# A minibinder against a Purpureocillium dirigent protein

The binder covers a patch of a Purpureocillium dirigent protein where a short, tyrosine-bearing helix meets several strands and glycine-rich loops. Structures and outcomes here are all computed, so every effect on binding is a prediction.

Target sequence: MHLLLCLATVAGALSTRIAGEGVYRQPEAKSALTAKVEIGGAPANATTFDGVTSVIPIRGGVVGGSFFQGNLVANLSSSAERVLPGSNGGKTEVETRWVLEDGKGQRILANMHGMTTYANEALHGFGVARLMTDVDQYSWVSWETFSVEWTGEYYTGTAEFEVFSLASGGRRDGKPIKALLPPPGKAQ

Starting binder, 68 residues: MFDFDPDSPEVRALFSDEQRDQMRDIMRRAADRGVAESVDRRLQKLQEGGQHFFIFPLALDIEQELDA

In silico complex, binder last:
Amino acid sequence: MHLLLCLATVAGALSTRIAGEGVYRQPEAKSALTAKVEIGGAPANATTFDGVTSVIPIRGGVVGGSFFQGNLVANLSSSAERVLPGSNGGKTEVETRWVLEDGKGQRILANMHGMTTYANEALHGFGVARLMTDVDQYSWVSWETFSVEWTGEYYTGTAEFEVFSLASGGRRDGKPIKALLPPPGKAQ
Amino acid sequence: MFDFDPDSPEVRALFSDEQRDQMRDIMRRAADRGVAESVDRRLQKLQEGGQHFFIFPLALDIEQELDA
């Protein structure tokens, strides 16, 4: 037993890491929400010094997940897209503001920021999502970091989104992430 | 040859002068390649479905097809 704790193996653990080597194991991404969103109507455009920004009306959507079932509130939900300079129009920066509502009228505000790629009469993107609410049963989402992925096709007028909660996979060197530990000396 | 019009009010409202110039160039190249009818139908399908936002992305897809 104590041979496994012996110093000889510790010397290798003290070796210098090279810049650019991975520090963390891949995060786990757990599905939190899915949405099927109806896109349509005439967008509103603004041309500025940094390009054209389009605000795209959202006609509605169905949202579901392990903790939430509801819909997108169409008249309070929108997406804005701006063509990225140098992309030749094939990529946009996306900003969304969605209001999600369950069967009791309880609401979650969803803000998403990311990038969409357009190709082959389809779209795909990734982003970061922030969920915010004061509804007690959903309040935990306000303290979580989320990623989001989406796809759509030009002709369907719909897009599908999936929001993932992120969890650390830990450090590759085996050291604990101290901020994720319980506070020292406290009862649980 | 094209029923799609880059200068229509709907297209002018959504896309810059530069983007519409690119659309016109792509349409001319499609006609030179003998595929104008196919390209026009794809553009019209977007308009008929009310999917005007995707007109410029589709034009870029077509440009890549013509470049291949």

Each design makes one edit to the incumbent, the best binder so far, and is compared with it.

## 1. L46Y

Leu46, in the binder's third helix, rests against the target's Tyr154 and Tyr155. With tyrosine here, the design is predicted to bind far worse. No reliable complex emerges; perhaps the larger, rigid ring crowds those tyrosines.

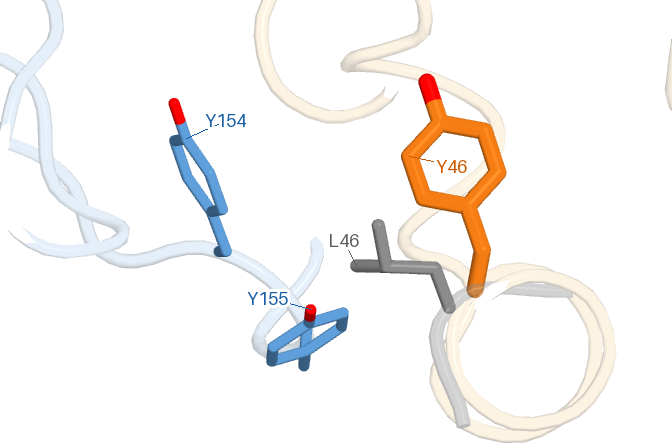
L46Y beside Tyr154 and Tyr155, with the old side chain gray, the new one orange and target residues blue. In every panel, a dashed line is a polar contact in that particular model; the text counts only contacts that most of the models share.

## 2. F54D

The binder's Phe54, in helix 4, packs against target Tyr118, Leu123 and Tyr154. Aspartate underperforms badly in silico, leaving the binder's placement uncertain. It probably sacrifices hydrophobic packing while putting a charge where water is scarce.

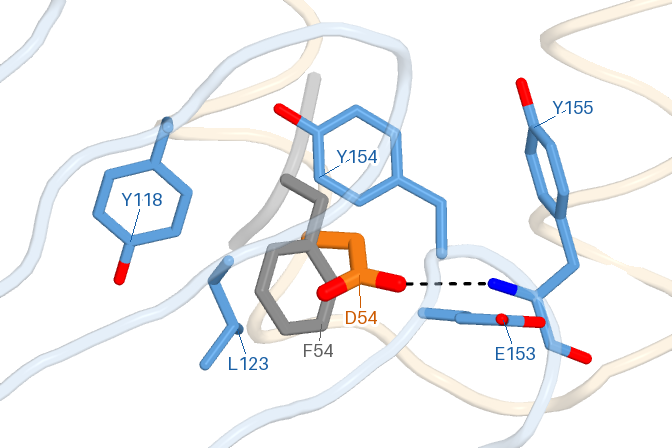
F54D with target Tyr118, Leu123, Glu153, Tyr154 and Tyr155.

## 3. G50K

Gly50, in the binder's loop before helix 4, grazes target Gly41. The lysine design is predicted to bind much worse and has no dependable docking position. The loop may need backbone angles that glycine adopts most easily.

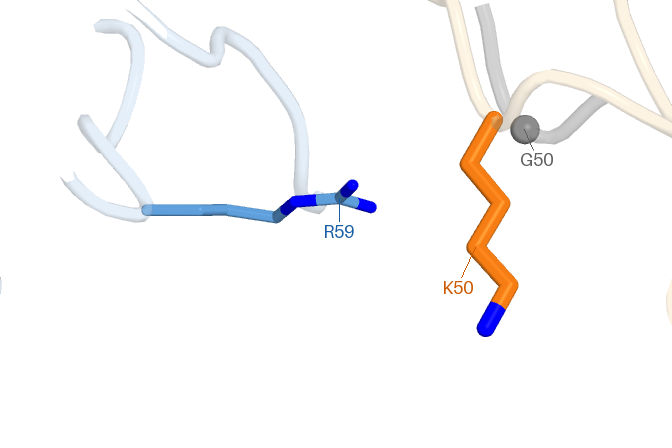
G50K near target Arg59.

## 4. L58F

From helix 4, the binder's Leu58 contacts target Glu121 and Tyr154. Phenylalanine underperforms by a wide margin in silico. The modeled arrangement is unreliable, suggesting that hydrophobicity is not enough and shape also matters.

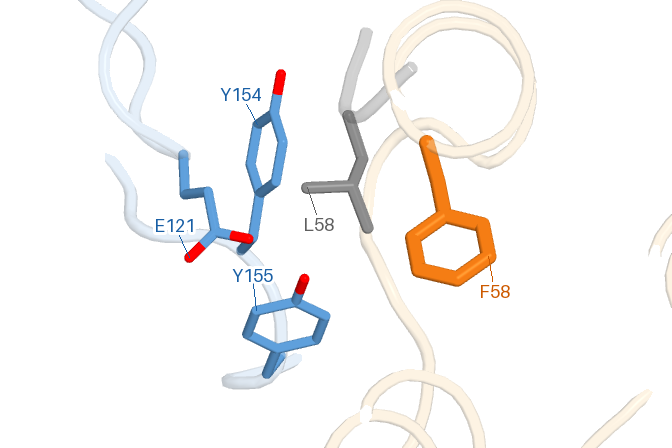
L58F with target Glu121, Tyr154 and Tyr155.

## 5. R42Q

Arg42, in the binder's helix 3, forms a salt bridge with target Glu121. Glutamine is predicted to bind worse, with no trustworthy pose. Losing the positive charge is the likely cause.

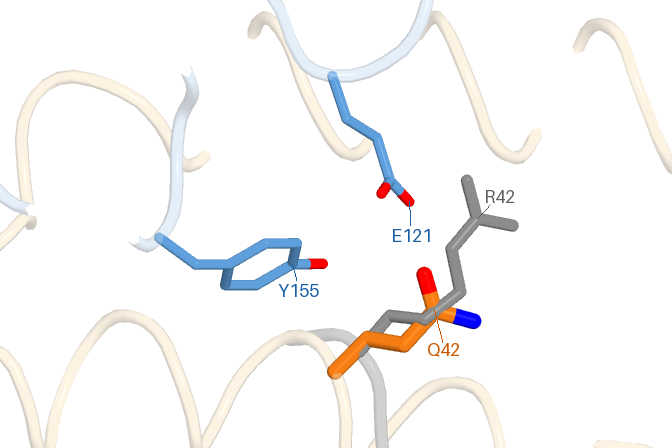
R42Q near target Glu121 and Tyr155.

## 6. L58K

This edit puts lysine where the binder's Leu58 meets target Glu121 and Tyr154. Predicted binding is far worse, and the complex remains unresolved despite the possibility of pairing with the glutamate. Together with L58F, this suggests a preference for a compact, nonpolar side chain.

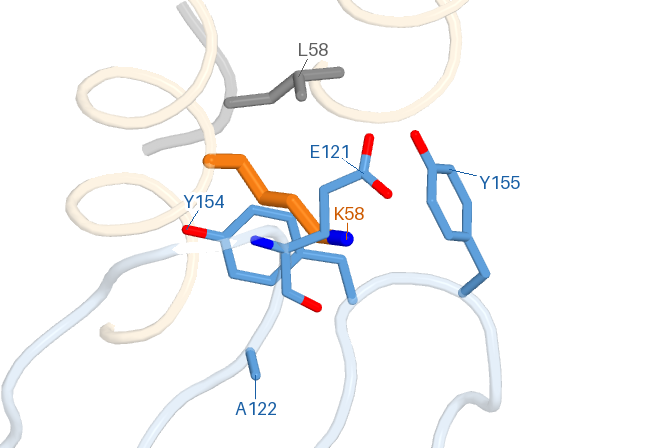
L58K laid onto the earlier design's pose, with target Glu121, Ala122, Tyr154 and Tyr155.

## 7. Q51N

The binder's loop residue Gln51 makes only glancing contact with target Ile39, Tyr154 and Gly157. Asparagine outperforms it in silico, and this design becomes the incumbent. Asn51 hydrogen-bonds to the backbone of target Tyr155. Being one carbon shorter, it probably holds its amide at a better distance, with less flexibility to give up.

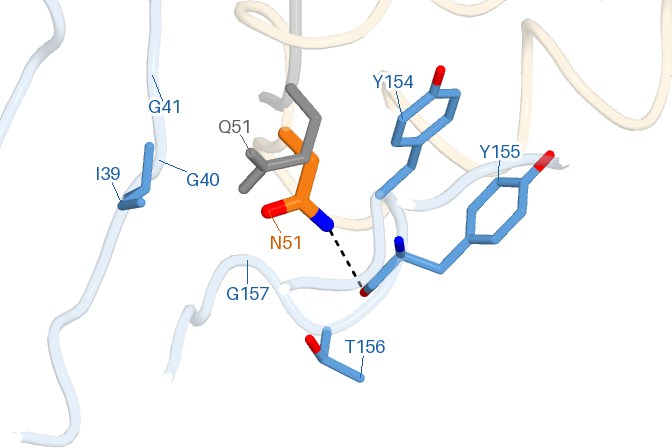
Q51N among target Ile39, Gly40, Gly41 and Tyr154 through Gly157.

## 8. L14A

In the incumbent, Leu14 of helix 1 touches target Ala42, and its backbone hydrogen-bonds to target Asn45. The alanine design is predicted to bind better, so L14A is carried forward with Q51N. Ala14 keeps the hydrogen bond and packs against target Pro43, while the binder's Phe53 gains contact with target Ile39. The smaller side chain may let the binder settle against this loop.

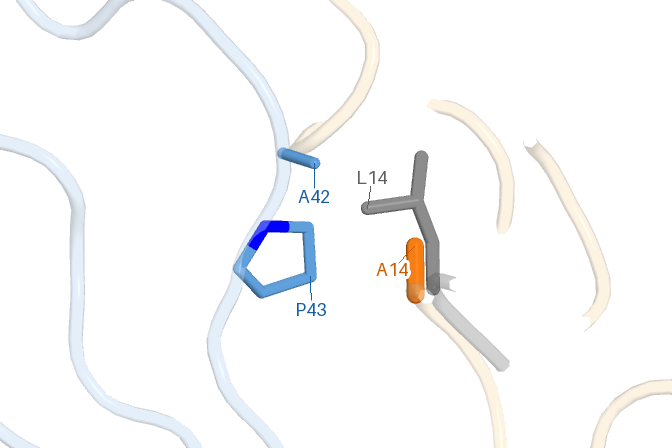
L14A beside target Ala42 and Pro43.

## 9. P57R

The binder's Pro57, in helix 4, sits against target Tyr118 and Tyr154. Arginine underperforms heavily in silico. It keeps both tyrosine contacts and adds a salt bridge to target Glu81 and a hydrogen bond to the backbone of target Gly89. However, the binder's Asp61 loses its packing on Ala119 and its hydrogen bond to the Asn120 backbone. The new bonds apparently cannot offset that disruption.

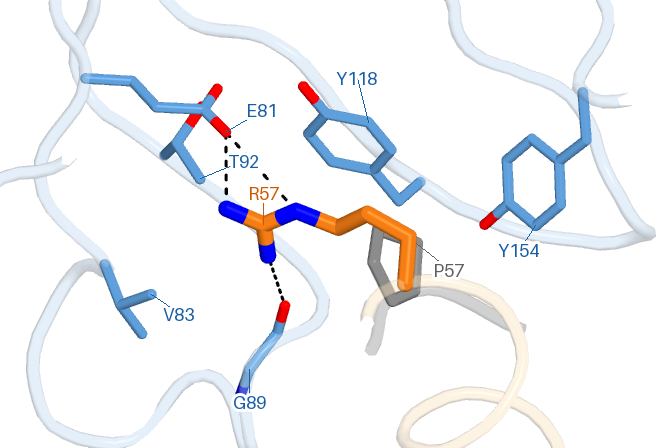
P57R with target Glu81, Val83, Gly89, Thr92, Tyr118 and Tyr154.

## 10. D61K

Asp61, further along the binder's helix 4, hydrogen-bonds to target Tyr154 and to the backbone of Asn120 and Glu121, and packs against Ala119 and Tyr154. Lysine is predicted to bind far worse, and no convincing complex forms. A carboxylate can accept hydrogen bonds from backbone NH groups, a role lysine's amine cannot fill.

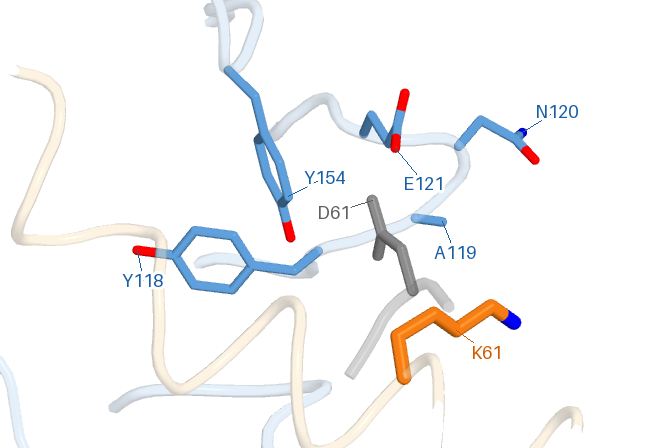
D61K with target Tyr118, Ala119, Asn120, Glu121 and Tyr154.

## 11. G50Y

The binder's Gly50 now shares a backbone hydrogen bond with target Gly41. In silico, tyrosine underperforms it substantially. That bond survives, but the binder's Gln19 loses its hydrogen bond to target Asn45, and Phe53 parts from target Ile39 and Pro57. As with lysine, a bulky side chain may distort the loop, here shifting contacts elsewhere.

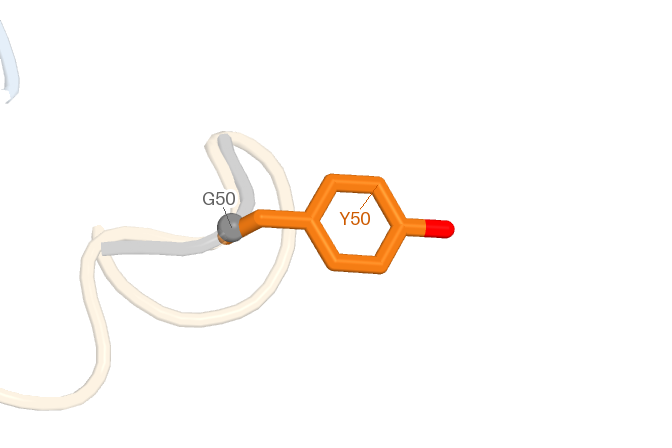
G50Y, with no target residue close enough to be drawn.

## 12. R42N

Asparagine replaces the binder's Arg42, the salt-bridge partner of target Glu121. The design is predicted to bind much worse. Asn42 touches target Tyr155 instead, and the binder's Phe53 loses target Ile39 and Pro57. Neither amide tried here substitutes for arginine, which points to charge and reach.

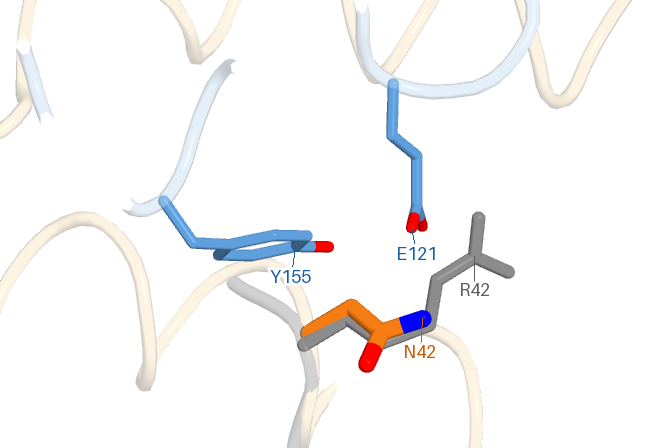
R42N near target Glu121 and Tyr155.

## 13. K45Y

Lys45, in the binder's helix 3, lies against target Tyr155. Tyrosine underperforms sharply in silico. With the binder's position uncertain, there is no evidence of ring stacking; a slender, flexible chain may simply fit better.

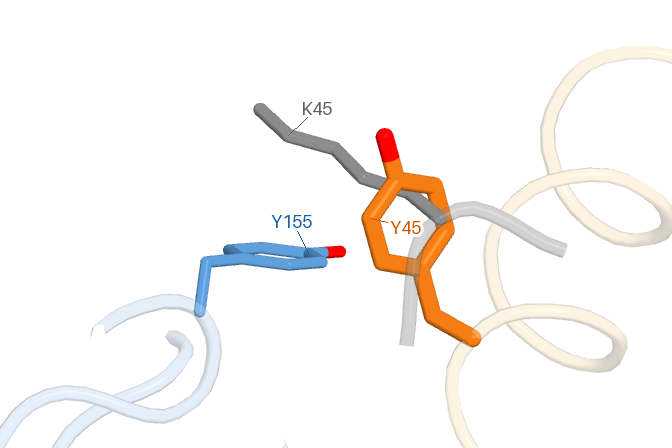
K45Y laid onto the earlier design's pose, beside target Tyr155.

## 14. K45L

Leucine takes the place of the binder's Lys45 against target Tyr155. This design is predicted to bind far worse. Leu45 still touches the tyrosine, although the binder's Phe53 loses target Ile39 and Pro57. The local contact does not explain the drop, but both replacements remove lysine's charge and slender shape.

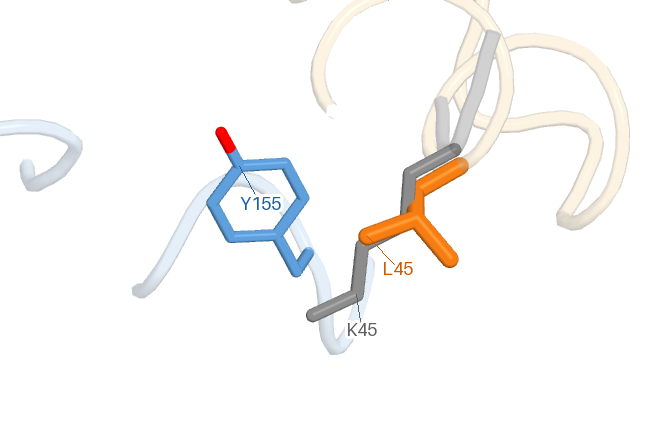
K45L beside target Tyr155.

## 15. F53H

The binder's Phe53, early in helix 4, packs against target Ile39, Pro43, Ile56, Pro57 and Tyr118, and shares a backbone hydrogen bond with Gly41. Histidine outperforms it in silico and is kept.

His53 hydrogen-bonds to target Glu81, Tyr118 and the Ile39 backbone, packs against Gly40 and Ile56, and pairs backbone to backbone with Gly40. Its binder neighbors adjust: His52 also bonds to the Gly40 backbone, Phe54 packs against Gly40, and Gly50 trades its Gly41 bond for one to target Arg59. Histidine probably suits this partly polar site because it remains a flat ring while offering nitrogens for hydrogen bonding.

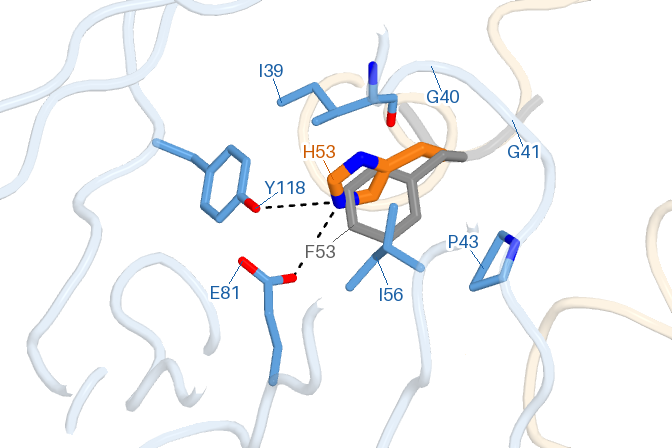
F53H among target Ile39, Gly40, Gly41, Pro43, Ile56, Glu81 and Tyr118.

## What this target wants from a binder

The best design is L14A/Q51N/F53H. It is predicted to bind far better than the starting binder, with a confidently modeled interface.

Final binder: MFDFDPDSPEVRAAFSDEQRDQMRDIMRRAADRGVAESVDRRLQKLQEGGNHHFIFPLALDIEQELDA

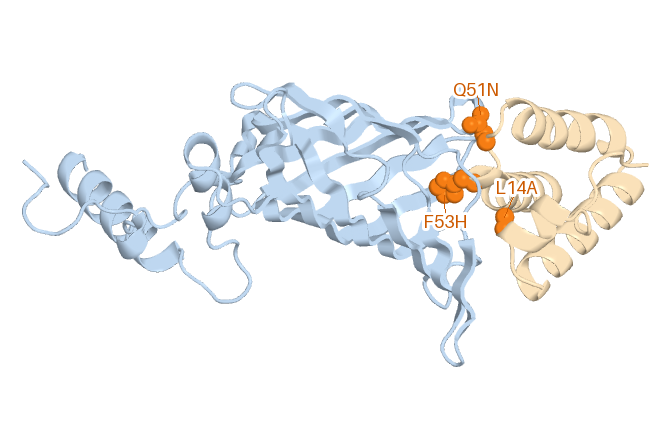
The final complex, with the target pale blue, the binder pale orange and side chains that differ from the start as orange spheres.

The predictions favor a nonpolar core around target Tyr154: the binder's Phe54, Leu46, Leu58 and Pro57. Around it, they favor Asp61 to accept hydrogen bonds from the target's Asn120–Glu121 loop, Arg42 to pair with Glu121, and Lys45 along Tyr155. They also favor well-placed polar groups, with Asn51 reaching the target's Tyr155 backbone and His53 meeting Glu81, Tyr118 and the Ile39 backbone. Small residues suit the binder positions facing the target's Ile39–Pro43 loop: alanine at 14 and glycine at 50.

On the binder, the predictions argue against larger rings at 46 and 58, charge at 54, 57 or 58, bulk at 50, and removing or reversing the charges at 42, 45 and 61. Few substitutions were tried at each position, so others may still fit.